Q: The target is the multifunctional methyltransferase subunit TRM112-like protein from Bacillariophyta.

Target sequence: MRILTHNYLQSNVKGTEKGYPLLIEPNRVVVEESPVNLSMLQTLLPKLDYSAIVQAARQLATYEDANEAFTVPDLPDLLPETLDDLFLTALYKFLFDLHVIEGHLVCPDTGRKFPIKEGVPNMILHEDEL

Starting binder sequence: SRRRRELDRILDAIENGDESAFDELESLKRRLGRRGFEEMGILYDALRKLFEIVQAAKRSGSEEAPKLAEAFSVFMFEIKKSFRKSLEAAEKEQ

Predicted complex (target, then binder):
Amino acid sequence: MRILTHNYLQSNVKGTEKGYPLLIEPNRVVVEESPVNLSMLQTLLPKLDYSAIVQAARQLATYEDANEAFTVPDLPDLLPETLDDLFLTALYKFLFDLHVIEGHLVCPDTGRKFPIKEGVPNMILHEDEL
Amino acid sequence: SRRRRELDRILDAIENGDESAFDELESLKRRLGRRGFEEMGILYDALRKLFEIVQAAKRSGSEEAPKLAEAFSVFMFEIKKSFRKSLEAAEKEQ
Repeated sequence: MRILTHNYLQSNVKGTEKGYPLLIEPNRVVVEESPVNLSMLQTLLPKLDYSAIVQAARQLATYEDANEAFTVPDLPDLLPETLDDLFLTALYKFLFDLHVIEGHLVCPDTGRKFPIKEGVPNMILHEDEL
Repeated sequence: SRRRRELDRILDAIENGDESAFDELESLKRRLGRRGFEEMGILYDALRKLFEIVQAAKRSGSEEAPKLAEAFSVFMFEIKKSFRKSLEAAEKEQ
């Protein structure tokens, strides 16, 4: 699961008021590098929930992996008024290149866990949960 | 597989702005059943949200529409990968 994709995921579990953002419980994270595209990111950024990105970064910053293959950017709480290339490059790599391949997504309202296996979140809801 | 090619055709049509392809995706979901199949409902909701962002920009004549479509193609690559794995898992359990 790319971190960018996480920004659009929401729980529909019965009793959920918002179901957003989903909490991330990572077990395995990898980096899949892509060509940096700052112009696309700048256009997309107003369509993303920035506070959810910051929350995801802080959750992943507590993740410890023997691989030491990735870094989580230290994002400010609020989107800076001036977006320099250093900030945008760090944000691009976090959103597009960082993948949670094993772990769980957790509904913040109900605590319902959705496993991530092979980079695919399993979002199966039982009939009594809808 | 035949269903893999059907899924790929449907997802490509969605990426190209064909709203009617969502009805085909819903039909495919129903035919796959529930057993051993990952619930596409939440990924489907994310896909619909992203599709509407791009279509709204196109309808308004926004100069942002080409860049949003480029970003949508990045999401579609991820979503196609996820849907293909879900289909593969469902077929193995049958």

A: Every structure and binding outcome here is a prediction; none is measured.

Q: In the first trial, is the binder mutation Ser82→Ala an improvement over the starting design?

A: Yes, a predicted improvement, and it becomes the baseline. On binder helix 4, both serine and alanine rest against the target's Val120. Dropping the hydroxyl probably suits that nonpolar neighbour.

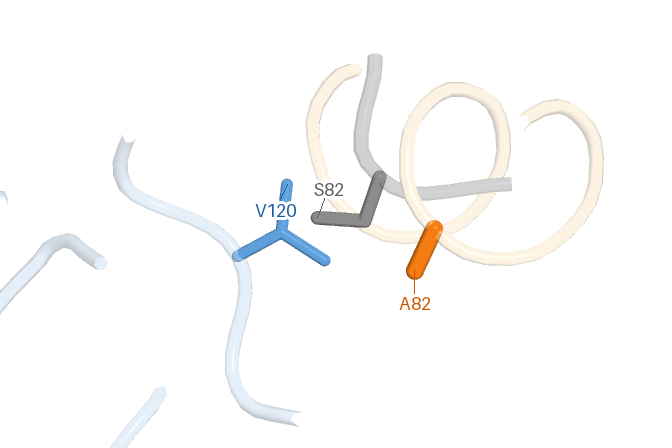
Ser82→Ala beside target Val120, with the old side chain gray, the new one orange and target residues blue. The close-ups each come from a single predicted structure, whose polar contacts are dashed; some don't hold up in repeat predictions, and the text doesn't count them.

Q: Tell me if Glu78→Asp compromises binding.

A: It doesn't; predicted binding strengthens, and Asp78 joins the baseline. Either acid on helix 4 forms a salt bridge with target Arg2 and a hydrogen bond to target Thr5, though glutamate also bonds to Arg2's backbone. The shorter side chain may hold its charge in place at less cost in flexibility.

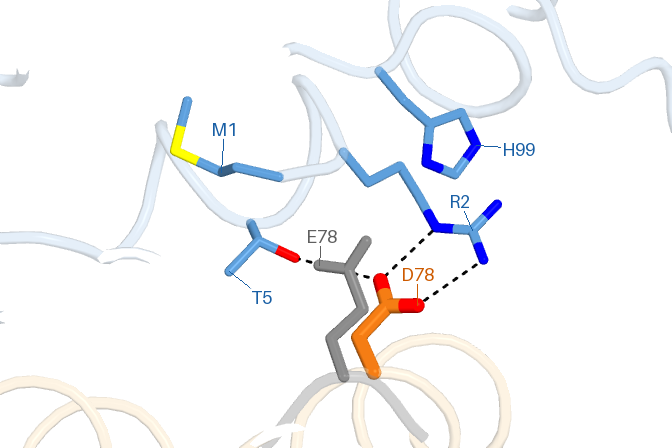
Glu78→Asp with target Met1, Arg2, Thr5 and His99.

Q: Gain, loss or no change from Leu68→Gln?

A: A large predicted loss. Leucine on helix 4 lies against the target's Thr43, Leu44 and Lys47, whereas the glutamine variant cannot be placed reliably. A polar amide seems a poor substitute for that hydrophobic packing.

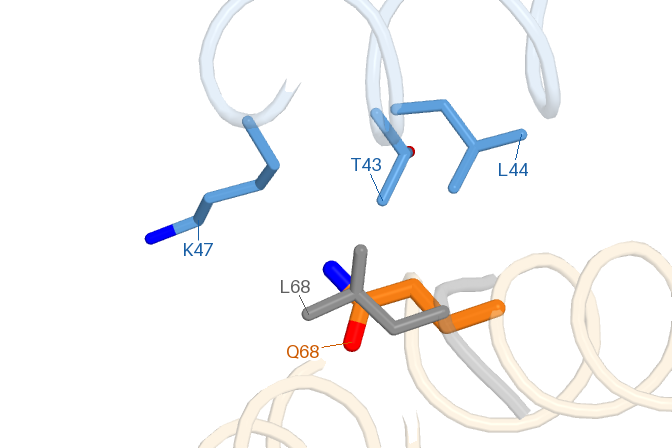
Leu68→Gln with target Thr43, Leu44 and Lys47.

Q: Will Ala71→Arg let the binder engage the target more strongly?

A: No, far less strongly, by prediction. This helix 4 alanine nestles against target Met40 and Leu44, and with arginine no dependable complex emerges. The nonpolar spot probably cannot accommodate a long, charged side chain.

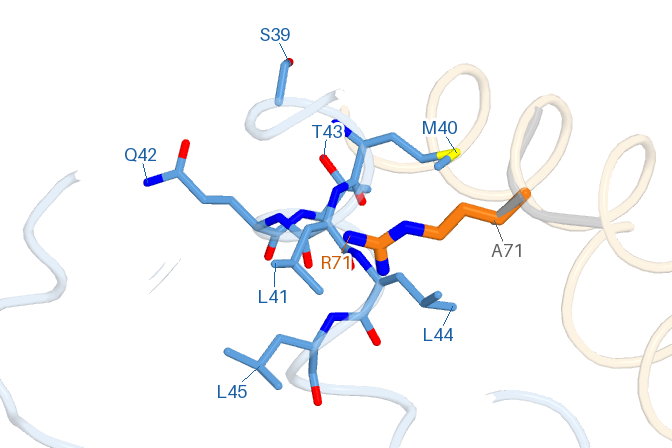
Ala71→Arg laid onto the baseline pose, with target residues including Met40 and Leu44.

Q: What happens to binding if we go with Leu68→Pro?

A: It is predicted to get much weaker, with no clear binding arrangement. Like glutamine, proline removes the leucine that meets target Thr43, Leu44 and Lys47. Lacking a backbone amide hydrogen, it may also distort helix 4.

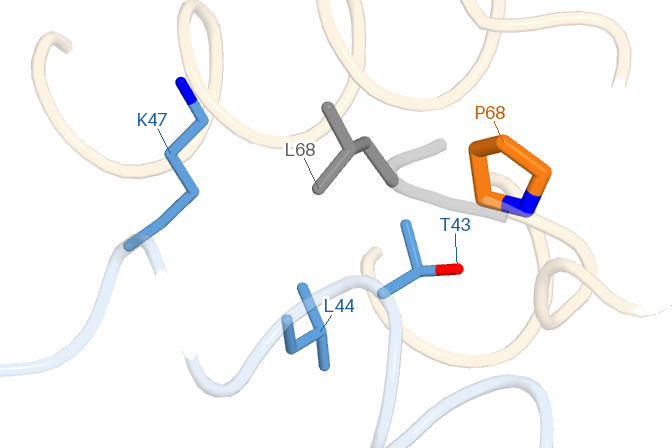
Leu68→Pro beside target Thr43, Leu44 and Lys47.

Q: Is the Asp78→Thr variant an improvement over the baseline?

A: No, it's a big predicted step backward, and its position on the target is uncertain. Threonine can form hydrogen bonds, as aspartate does with target Thr5, but has no charge to pair with target Arg2. That may be why both acids do better.

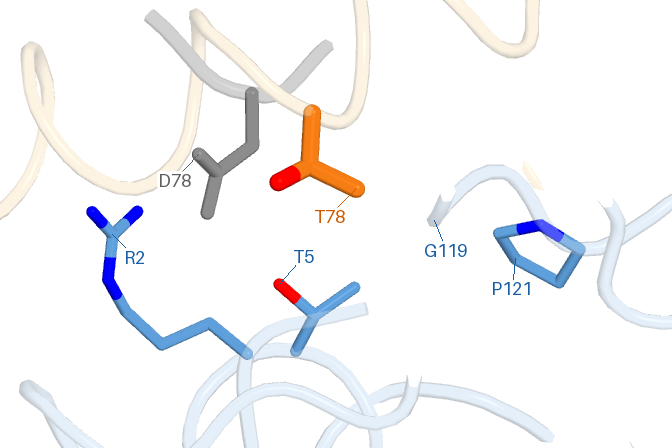
Asp78→Thr with target Arg2, Thr5, Gly119 and Pro121.

Q: Tell me if Ile42→Phe compromises binding.

A: No, predicted binding is about the same, so the baseline keeps isoleucine. From helix 3, isoleucine touches target Leu9, Gln10, Met123 and Leu125. Phenylalanine retains the last two and trades the others for target Asn12 and Phe114, while binder Arg34 loses its salt bridge with target Glu127. This patch appears to accept either hydrophobic shape.

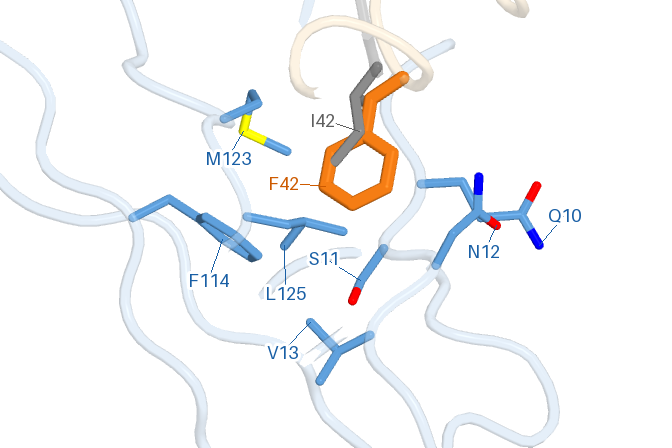
Ile42→Phe among target residues including Gln10, Asn12, Phe114, Met123 and Leu125.

Q: Gain, loss or no change from Lys49→Glu?

A: A heavy loss in the prediction. In the baseline this helix 3 lysine only grazes target Gln10, and the variant has no trustworthy placement. Charge reversal may matter, but that light contact doesn't explain so large an effect.

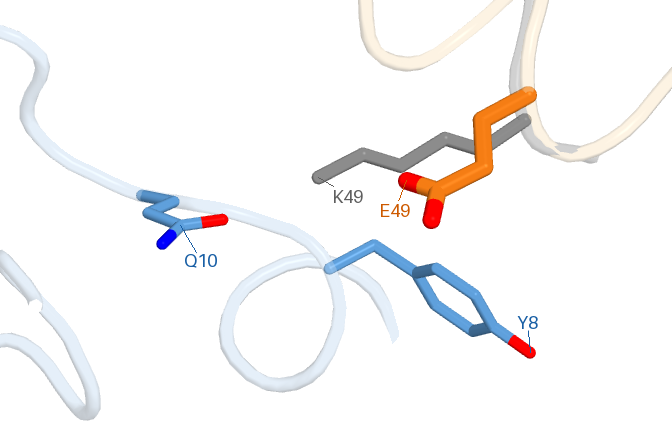
Lys49→Glu overlaid on the baseline pose, with target Tyr8 and Gln10.

Q: Will Ala46→Tyr give the binder a stronger hold on the target?

A: No, a far weaker one is expected. Both residues sit against target Tyr8 from helix 3, so the contacts alone don't account for it. Tyrosine's ring may be too bulky where a methyl group allows a close approach.

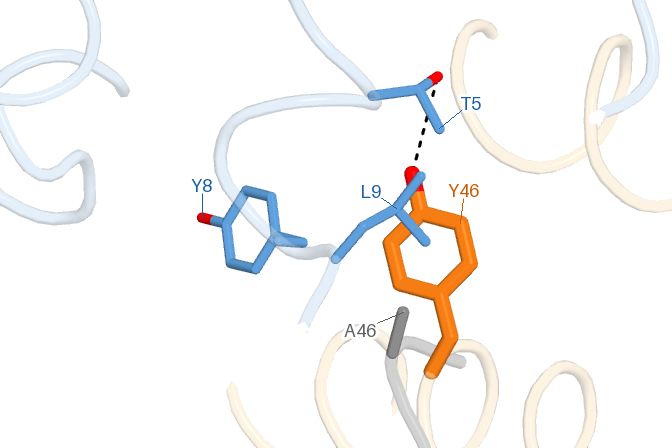
Ala46→Tyr with target Thr5, Tyr8 and Leu9.

Q: What happens to binding with Glu64→Arg?

A: Modelled binding gets much weaker. Glutamate on helix 4 leans on target Thr43, while the arginine variant finds no convincing fit. Positive charge near target Lys47 could be unfavourable, though the glutamate shows no salt bridge to support that idea.

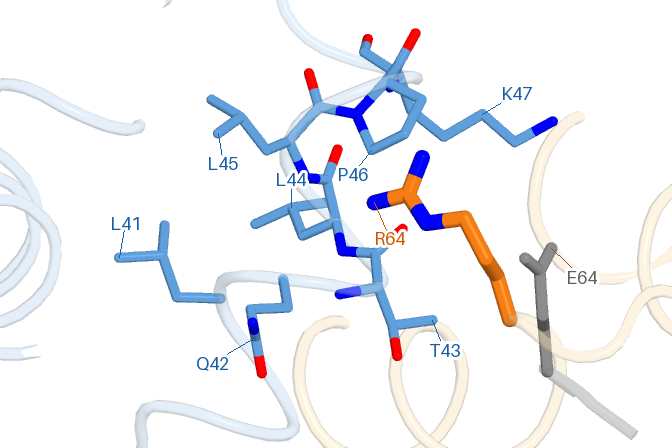
Glu64→Arg laid onto the baseline pose, with target residues including Thr43 and Lys47.

Q: Does the Lys67→Asn trial improve on the baseline?

A: No, it's predicted to be on par, and lysine stays. Lysine on helix 4 contacts target Thr43. Asparagine hydrogen-bonds to target Ser39 and Thr43 and touches Met40, while binder Ile53 loses contact with target Tyr8. The new bonds may merely replace bonds to water.

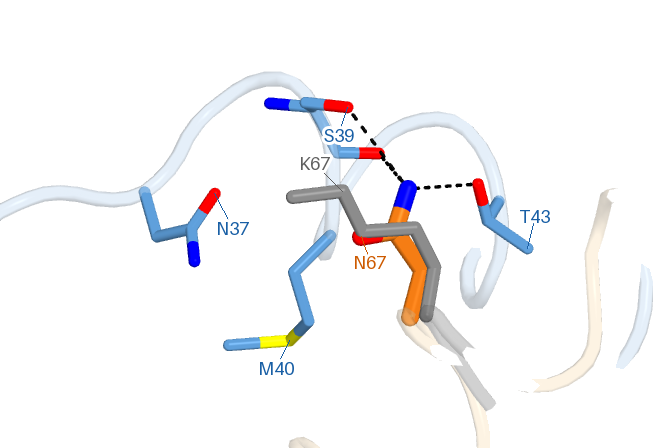
Lys67→Asn with target Asn37, Ser39, Met40 and Thr43.

Q: Tell me if Ala71→Gly compromises binding.

A: Yes, predicted binding is compromised. Glycine hardly reaches target Met40 and Leu44, and a new contact between binder Glu38 and target Leu130 doesn't compensate. Taken with the arginine trial, this suggests that alanine's methyl fills a small space well; glycine may also loosen the helix.

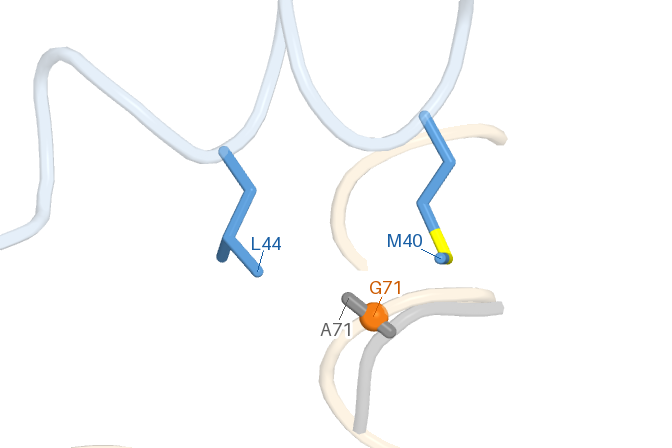
Ala71→Gly beside target Met40 and Leu44.

Q: Gain, loss or no change from Val74→Asp?

A: A large computed loss, leaving the binding geometry unresolved. Valine on helix 4 presses against target Arg2 and Phe96. Even with an arginine nearby, burying a carboxylate beside an aromatic ring is probably costly.

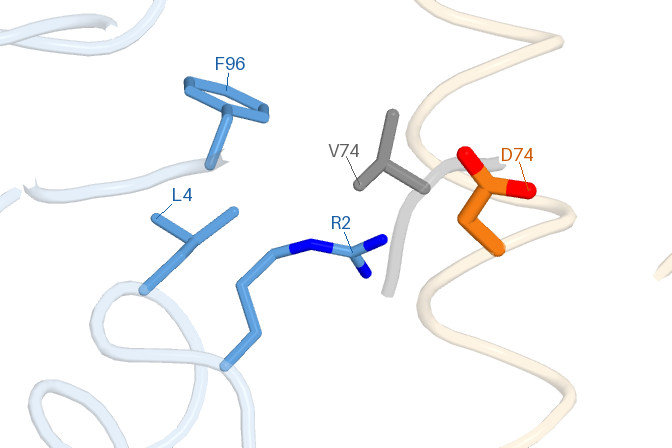
Val74→Asp with target Arg2, Leu4 and Phe96.

Q: Will Glu70→Leu let the binder engage more strongly?

A: No, less strongly, according to the prediction. Both side chains meet target Met40 from helix 4, but only glutamate hydrogen-bonds to target Asn37. Extra hydrophobicity apparently doesn't repay the loss of that bond.

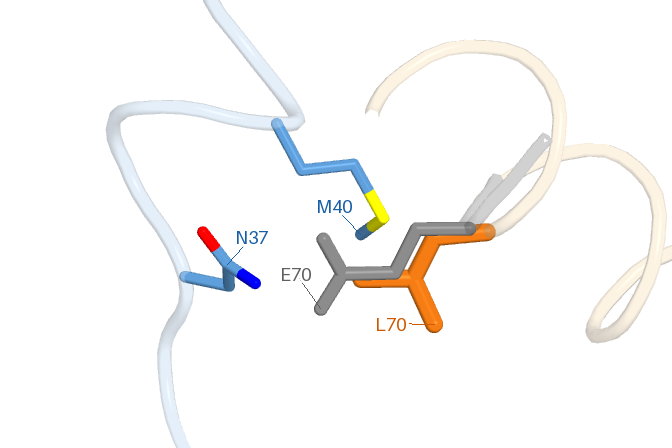
Glu70→Leu with target Asn37 and Met40.

Q: What happens if we go with Asp78→Leu?

A: Predicted binding weakens sharply, and no reliable complex results. Leucine can supply neither the salt bridge to target Arg2 nor the hydrogen bond to target Thr5. Alongside threonine, it points to a preference for an acid here.

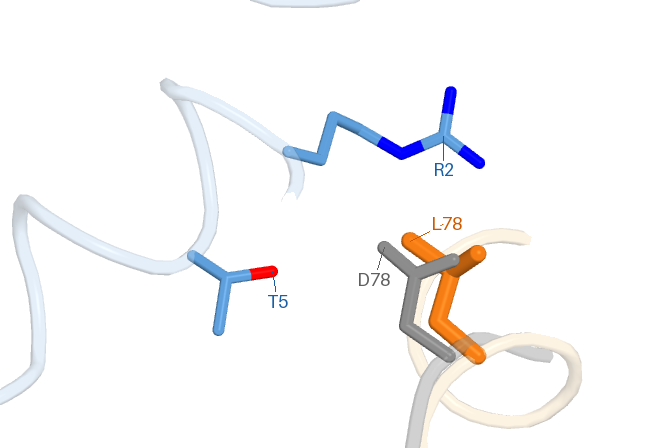
Asp78→Leu overlaid on the baseline pose, with target Arg2 and Thr5.

Q: Is the Phe77→Glu variant an improvement over the baseline?

A: Yes, a predicted improvement, and it is carried forward. Phenylalanine on helix 4 only brushes target Arg2, whereas glutamate forms a salt bridge with it. Binder Asp78 gives up its own salt bridge and packing with Arg2 and now touches target Met1. Binder Ile42 also gains contact with target Phe114, and binder Val74 with target Leu4. The benefit may come from both the new charge pair and this resettling.

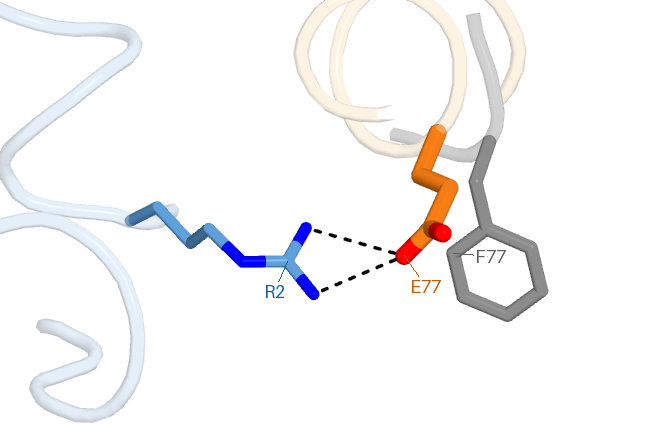
Phe77→Glu beside target Arg2.

Q: Which design is best overall?

A: The one combining Ser82→Ala, Glu78→Asp and Phe77→Glu. It is predicted to bind far better than the start, with a confidently modelled interface.

Its sequence: SRRRRELDRILDAIENGDESAFDELESLKRRLGRRGFEEMGILYDALRKLFEIVQAAKRSGSEEAPKLAEAFSVFMEDIKKAFRKSLEAAEKEQ

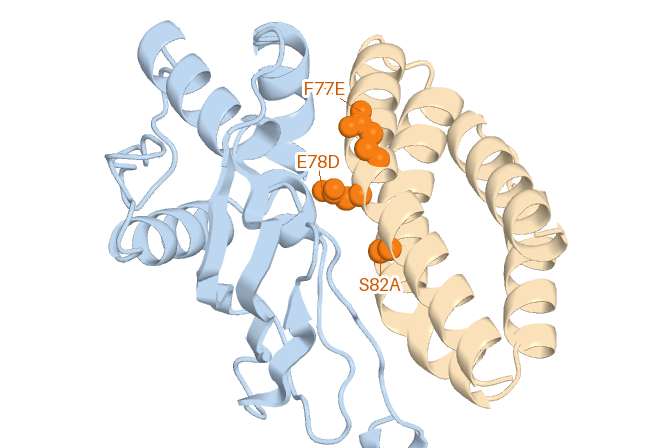
The whole final complex, with the target pale blue, the binder pale orange and side chains that differ from the start as orange spheres.

Q: What does this target want from a binder?

A: The predictions favor acids on binder helix 4 facing the start of the target chain: Glu77 pairs with target Arg2, while Asp78 hydrogen-bonds to that residue's backbone and to target Thr5. Along the same helix they favor nonpolar Leu68, Ala71 and Val74 against the target's Met40, Thr43, Leu44 and Phe96, plus Glu70 bonding to target Asn37, and alanine over serine at 82. Binder Phe75, never varied, contacts target Leu4, Thr5, Tyr8 and Leu44.

On helix 3, they favor a small Ala46 against target Tyr8, Lys49 by target Gln10, and a hydrophobic residue at 42 near target Met123. Isoleucine or phenylalanine serves there, just as lysine or asparagine serves at binder position 67.

In the binder, the predictions argue against bulk at 46 or 71, glycine at 71, polar replacements at 68 or 74, proline at 68, uncharged residues at 70 or 78, and charge reversal at 49 or 64.